# A minibinder against an Mrr-like N-terminal domain

The surface covered by this binder was mostly helical, a patch of aromatic and aliphatic side chains interspersed with lysines and arginines, with a short strand and a loop contributing as well. It belongs to a restriction system protein from Pseudomonadota that contains an Mrr-like N-terminal domain. The binder, 68 residues long, lay against it with two helices.

Target sequence: MSVTRSDLTPWILTALNDLGGEAKIVTIAKHIWDKHENDLRSAGDLFYTWQYDMRWAAMKLRQSGKLAASDDTERGRWAIKK

Starting binder: DEEDEELEEIMEILKKAMIKLDKIKLKIAEINEEDDEELDEIMEEIDEVLDKLIEIMYRIQEKREELN

Modelled complex:
């Protein structure tokens, strides 16, 4: 089973839930890497672009109302919207 | 059309800039072995810029979808 950029969406939400609902972006990225390193290393181009793709996925989550807006979050953090 | 192609070129420039900034962030994280608070703040500032850039890219993508 190969992973794609669309897998980053549930990975972000899982990371945030595990981290208490809000976290620094660097901490979220480390959490994803710690859990999914083997998947990312086997994912072709995604291995080189996954942090960019993660930000794109987070932006879509903000637009759909699942993450708090950037104005409501401290710099360098993402948070689940309540 | 020509407007959509110009927007695509702008998106490519922004994507490359964002990837470069993420690489710089990773290099800062590699040298931040002792959890230097000043380096953490620099990485947070880079993340703030990246948040703004991705928002700009999202608005450009919405415009491109209106053109199709």
């Amino acid at each position: 089973m190969s992973v794609t950029r669309s897998d980053l969406t549930p990975w972000i939400l899982t990371a945030l839930n595990d981290l208490g609902g809000e976290a620094k972006i660097v901490t979220i990225a480390k959490h994803i890497w710690d859990k999914h390193e083997n998947d990312l290393r086997s994912a072709g181009d995604l291995f080189y672009t996954w942090q960019y793709d993660m930000r794109w996925a987070a932006m879509k989550l903000r637009q759909s109302g699942k993450l708090a807006a950037s104005d409501d979050t401290e710099r360098g953090r993402w948070a689940i919207k309540k | 059309d020509e407007e959509d192609e110009e927007l695509e070129e702008i998106m490519e420039i922004l994507k490359k800039a964002m990837i470069k900034l993420d690489k710089i962030k990773l290099k800062i994280a590699e040298i931040n072995e002792e959890d230097d608070e000043e380096l953490d703040e620099i990485m947070e500032e880079i993340d703030e810029v990246l948040d703004k850039l991705i928002e700009i890219m999202y608005r450009i993508q919405e415009k491109r979808e209106e053109l199709n």

Every structure and binding outcome here was computed, and none was measured. Each variant was built on the best design so far, called the reference, and compared with it.

## Around the target's Arg55

The first variant carried Asp47Thr, in the binder's second helix, where the aspartate had rested against target Ile25 and formed a salt bridge with target Arg55. Predicted binding was greatly diminished by the mutation. The binder could no longer be placed on the target with confidence, so there were no new contacts to read. Threonine is neutral and branched close to the backbone, and losing the charge pair was the likeliest cause.

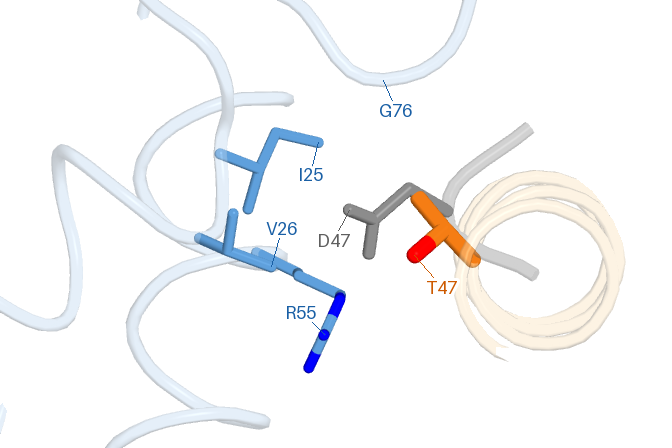
Asp47Thr, with the old side chain in gray, the new one in orange, and target Ile25, Val26, Arg55 and Gly76 in blue. Each close-up shows one of several predicted models, with close polar atoms joined by dashes; the text counts only contacts that most of the models share.

Asp22Phe replaced the aspartate that reached the same target arginine from the binder's first helix. Incorporating it was predicted to reduce affinity sharply, and again no reliable binding mode emerged. I would infer that the arginine needed a carboxylate from each helix, although the bulk of the ring may have added to the damage.

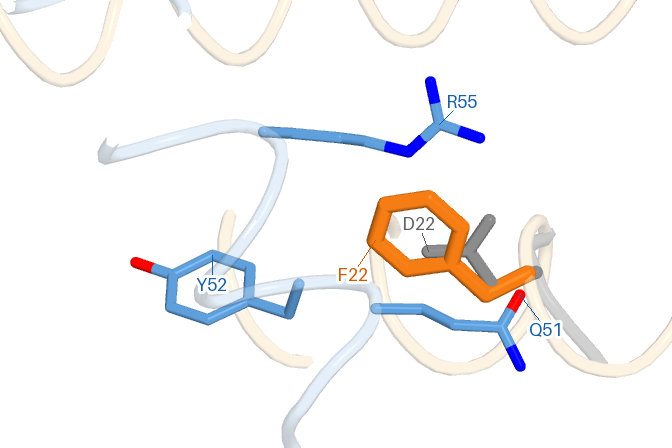
Asp22Phe, superimposed on the reference's pose, with target Gln51, Tyr52 and Arg55.

## Along both binder helices

Glu44Leu and Tyr58Ser came together. Binder Glu44 had paired with target Lys24 and Arg75 while lying along the latter, and binder Tyr58 had leaned on target Met59 and Gln63. By the model's reckoning, this variant was a weaker binder than the reference.

The leucine still lay on target Arg75, which picked up salt bridges from binder Glu41 and Glu48. The serine touched target Met59 and hydrogen-bonded to target Gln63. Elsewhere, binder Asp47 left target Ile25, and binder Asp51 let go of target Arg62 and Trp78. The second helix may have settled less snugly, but the two mutations could not be separated.

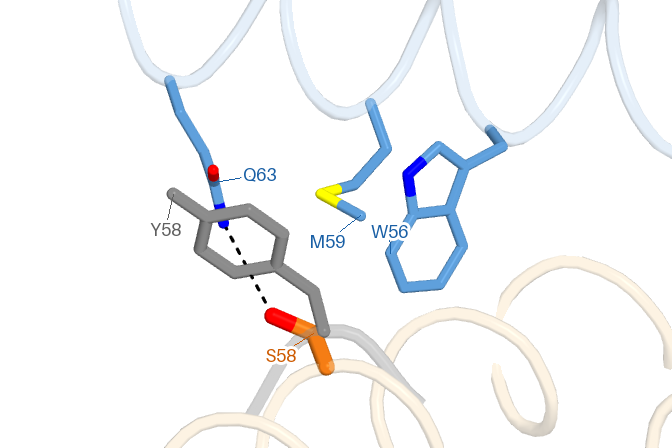
Tyr58Ser beside target Trp56, Met59 and Gln63.

Another pair, Ile19Glu and Ile54Val, altered two hydrophobic contacts. Binder Ile19 had sat against target Tyr52, and binder Ile54 against target Arg55, Trp56 and Met59. Modelled binding was greatly diminished.

The valine kept its predecessor's partners, whereas the glutamate found no stable one. Binder Tyr58 reached target Trp56, but binder Lys25 came off target Val26 and binder Glu44 lost its salt bridge to target Arg75. Removing nonpolar surface from both helices probably loosened the fit, with either mutation potentially responsible.

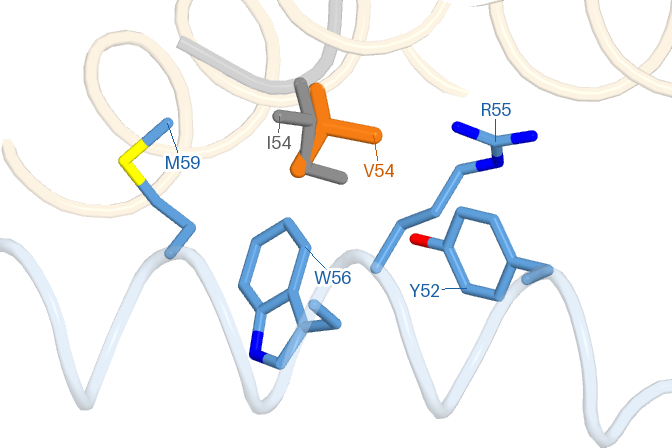
Ile54Val among target Tyr52, Arg55, Trp56 and Met59.

Ile19Val, on its own, trimmed a single carbon from the isoleucine that met target Tyr52. It was predicted to reduce affinity. The valine only grazed target Tyr48 and Tyr52, and the hydrogen bond from binder Asp51 to target Trp78 disappeared. Apparently a side chain here needed enough length to reach the tyrosine, as well as being hydrophobic.

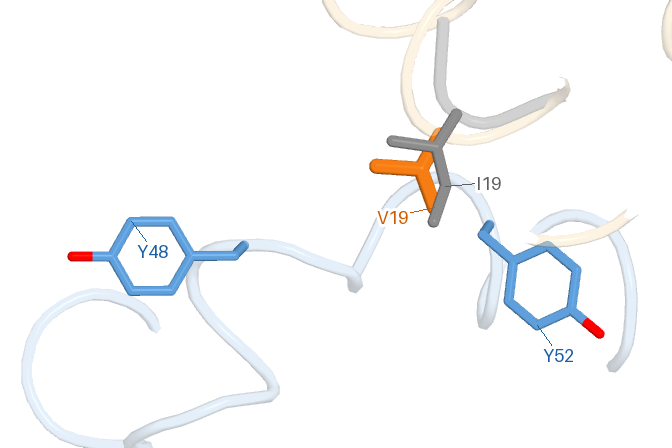
Ile19Val with target Tyr48 and Tyr52.

Asp22His was combined with Glu55Met. The binder's aspartate had been paired with target Arg55, and its glutamate had lain against target Met59. The model judged this variant a far weaker binder than the reference and gave it no trustworthy placement. Histidine is mostly neutral and cannot replace a carboxylate beside arginine, an explanation consistent with Asp22Phe, though the methionine's share was unknown.

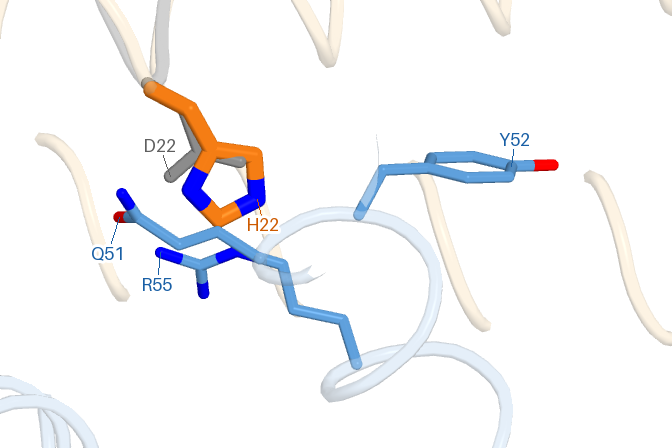
Asp22His, overlaid on the reference's pose, with target Gln51, Tyr52 and Arg55.

## The strand and loop at target Lys24 and Arg75

Glu44Tyr put an aromatic ring in place of the binder glutamate that bridged target Lys24 and Arg75. Computed binding was diminished by it.

The tyrosine hydrogen-bonded to the lysine and lay on the arginine, which exchanged binder Glu45 for binder Glu41 and Glu48 as salt-bridge partners. Binder Ile19 gained target Thr49, while binder Asp47 lost target Ile25 and binder Asp51 lost target Trp78. The large ring may have disturbed the seating of the helix, but the contacts did not settle the cause.

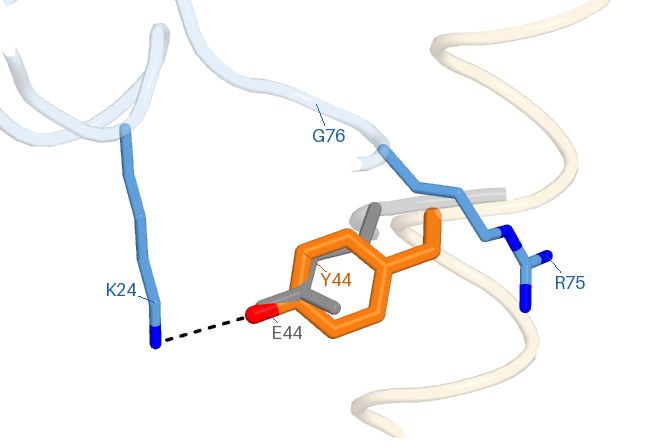
Glu44Tyr near target Lys24, Arg75 and Gly76.

Glu44Ile removed the same bridging glutamate, this time together with Glu41Gln, at a binder residue that had only brushed target Arg75. Incorporating the pair was predicted to leave affinity about the same, and the starting design remained the reference.

The isoleucine rested on target Arg75, the glutamine made no lasting contact, and binder Glu48 took over the salt bridge from binder Glu45. A charge at binder position 44 thus seemed dispensable, perhaps because nearby glutamates could stand in. Lost charge alone was therefore unlikely to explain the tyrosine or leucine variants.

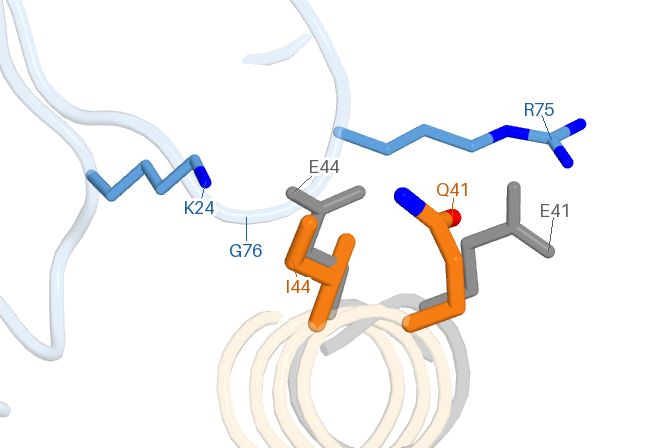
Glu44Ile and Glu41Gln with target Lys24, Arg75 and Gly76.

## The face of the binder's first helix

Leu26Trp enlarged a binder residue that had touched target Gln51. By the model's reckoning the variant was a stronger binder, and it became the reference.

The indole kept that contact and spread across target Ala29, Lys30, Trp33 and Trp50. Tryptophan rings, an alanine and the aliphatic stem of a lysine suit a broad, flat side chain, and covering them probably accounted for the gain. Farther away, target Lys24 switched from binder Glu44 to binder Asp40, and binder Glu48 paired with target Arg75. The bond from binder Asp51 to target Trp78 was lost here too, suggesting that it was not essential.

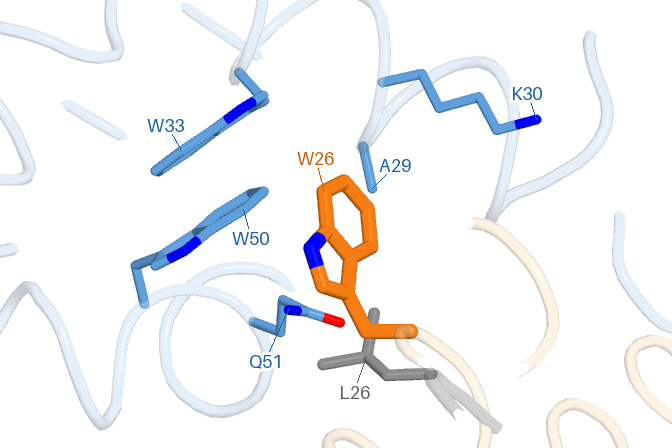
Leu26Trp with target Ala29, Lys30, Trp33, Trp50 and Gln51.

With Trp26 now in the binder, Lys15Val shortened a side chain that had lain against target Tyr52. Predicted binding was greatly diminished. Yet the valine still touched the tyrosine and nothing changed elsewhere, so the contacts did not explain the drop. A long, positively charged side chain can interact with an aromatic ring in ways valine cannot, but that remained conjecture.

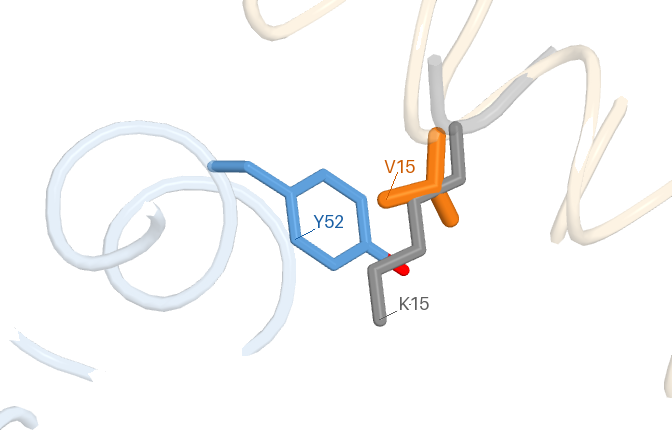
Lys15Val beside target Tyr52.

Ala29Asp introduced an acid where the binder's alanine had made only glancing contact with target Val26 and Lys30. In the prediction it did not appreciably alter affinity, and it was not kept. The aspartate engaged both residues and formed a salt bridge with the lysine, but binder Ile19 slipped off target Tyr52. Gain and loss may have cancelled, and salt bridges open to water often contribute little.

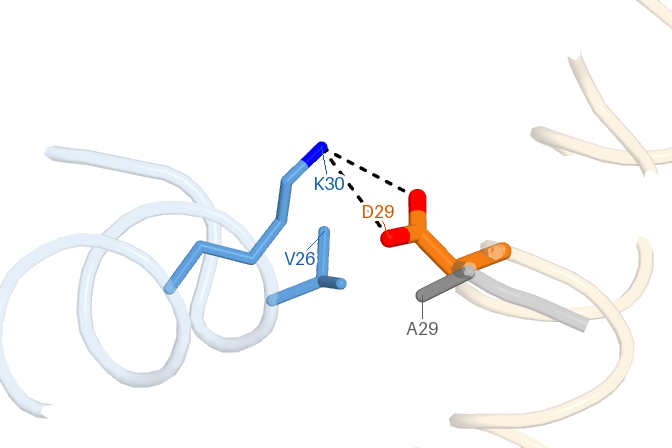
Binder mutation Ala29Asp with target Val26 and Lys30.

Met11Gln changed a binder methionine that just skimmed target Trp56. The model rated the variant about as good a binder as the reference, which stayed in place. The glutamine had no persistent partner, so this position was probably peripheral. Binder Glu44 regained target Lys24, binder Asp51 regained target Trp78, and binder Ile54 reached target Tyr52, all without evident benefit.

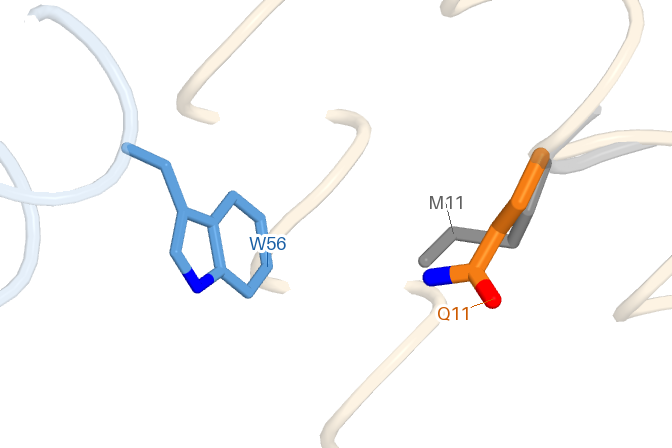
Met11Gln near target Trp56.

## The target helix bearing Tyr52, Arg55 and Trp56

Ile54Leu exchanged isomers at the binder position that met target Arg55, Trp56 and Met59. Modelled binding was enhanced, and Leu54 joined Trp26 in the reference.

The leucine had the same partners. Binder Tyr58 moved from target Gln63 to target Trp56, while binder Asp47 lost target Ile25 and binder Asp51 lost its salt bridge to target Arg62. These shifts offered no obvious explanation. Leucine branches farther from the backbone and favors helices more than isoleucine or valine does, so a better local fit or a steadier helix was plausible.

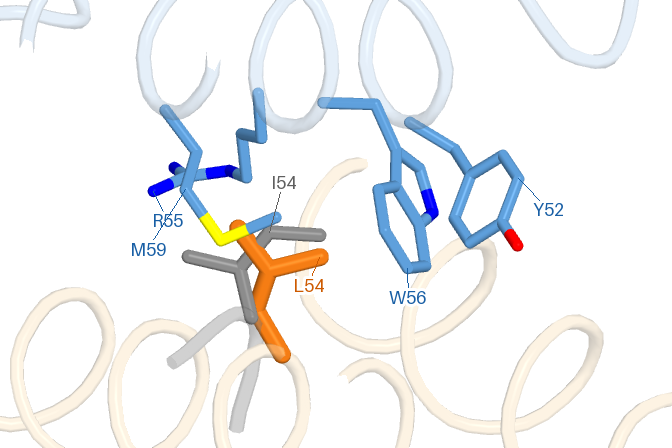
Ile54Leu among target Tyr52, Arg55, Trp56 and Met59.

Asp22Leu and Met57Gln were introduced together. In this reference, binder Asp22 touched target Gln51 besides pairing with target Arg55, and binder Met57 lay against target Tyr52 and Trp56. Incorporating both was predicted to reduce affinity severely, leaving no dependable model of the complex. Suspicion fell on the missing aspartate, given how the phenylalanine and histidine variants had behaved.

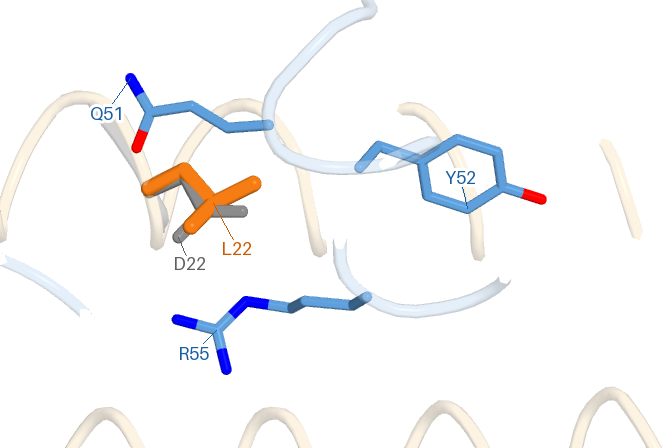
Asp22Leu, superimposed on the reference's pose, with target Gln51, Tyr52 and Arg55.

Met57Gln then appeared with Lys25Glu. The methionine had the same aromatic neighbors as before, and binder Lys25 had rested on target Val26 with its positive charge close to target Arg55. By the model's reckoning this variant was a stronger binder than the reference, and both mutations were carried forward.

The glutamate kept the valine contact and formed a salt bridge with the arginine, turning a likely repulsion into an attraction. The glutamine still lay against target Tyr52 and Trp56 and now hydrogen-bonded to both, as an amide can with these partly polar aromatics. Binder Asp47 also recovered target Ile25. Either mutation could have supplied the gain, and the glutamine's acceptance here further implicated Asp22Leu in the preceding variant.

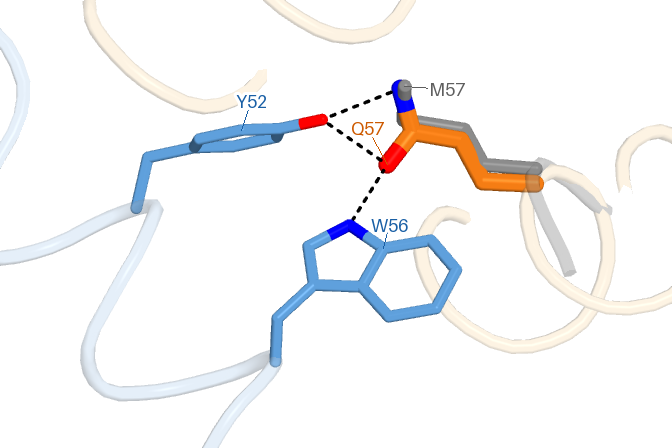
Met57Gln with target Tyr52 and Trp56.

Asp22Thr placed a small polar residue where the binder's aspartate had contacted target Gln51 and Arg55, now with binder Glu25 nearby. Predicted binding was diminished by it. The threonine kept the glutamine contact but lost the salt bridge, while binder Asp51 paired with target Arg55 and binder Met43 met target Val26. The penalty was milder than in earlier variants at this position, perhaps because threonine is small or because other acids partly compensated.

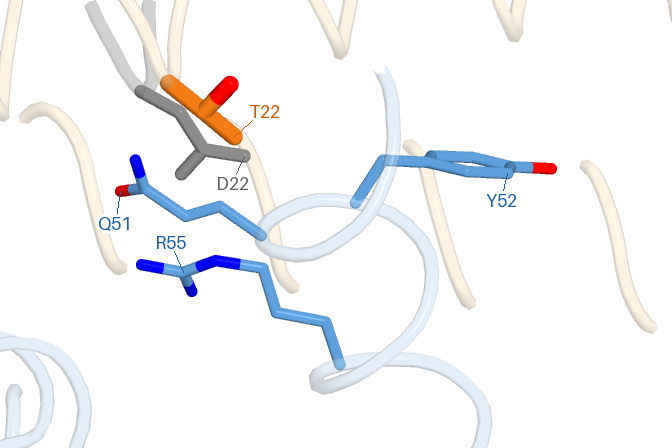
Asp22Thr beside target Gln51, Tyr52 and Arg55.

Leu50Trp and Asp51Lys changed adjacent binder residues. The leucine had lain against target Arg55, and the aspartate had no consistent contact in this reference. Incorporating the pair was predicted to reduce affinity greatly, and the binder's position became uncertain. The tryptophan may have crowded the arginine, or the lysine may have been repelled by the basic surface, but neither was tested alone.

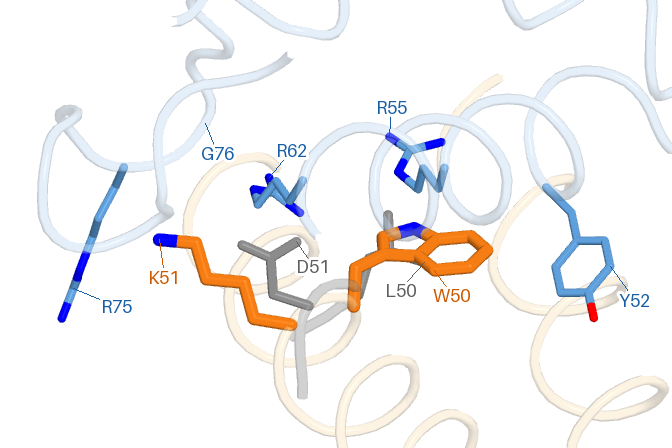
Leu50Trp and Asp51Lys with target Tyr52, Arg55, Arg62, Arg75 and Gly76.

## The interface as a whole

The best design carried Lys25Glu, Leu26Trp, Ile54Leu and Met57Gln. It was predicted to bind far better than the starting design, with a confidently modelled interface.

Final binder: DEEDEELEEIMEILKKAMIKLDKIEWKIAEINEEDDEELDEIMEEIDEVLDKLLEIQYRIQEKREELN

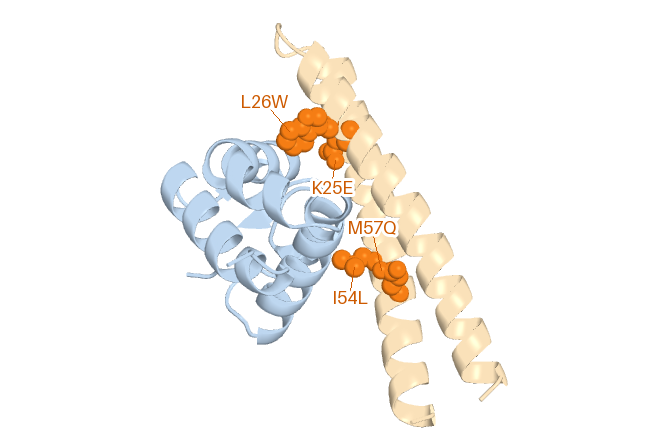
The final complex, with the target in pale blue, the binder in pale orange, and side chains that differ from the start as orange spheres.

The predictions favored a binder that surrounded target Arg55 with carboxylates, from Asp22, Asp47 and probably Glu25, with binder Leu50 alongside. They favored a large aromatic at binder position 26 to cover the patch around target Trp33 and Trp50, and leucine over isoleucine at binder position 54. Target Tyr52 was best served by binder Lys15 and Ile19, and binder Gln57 offered hydrogen bonds to it and to target Trp56, although its benefit was never isolated. The acids facing target Lys24 and Arg75 appeared more interchangeable.

The changes to avoid, on these predictions, were removing the acid at binder position 22 or 47, shortening position 15 or 19 to valine, placing tyrosine at 44, and combining extra bulk at 50 with a positive charge at 51.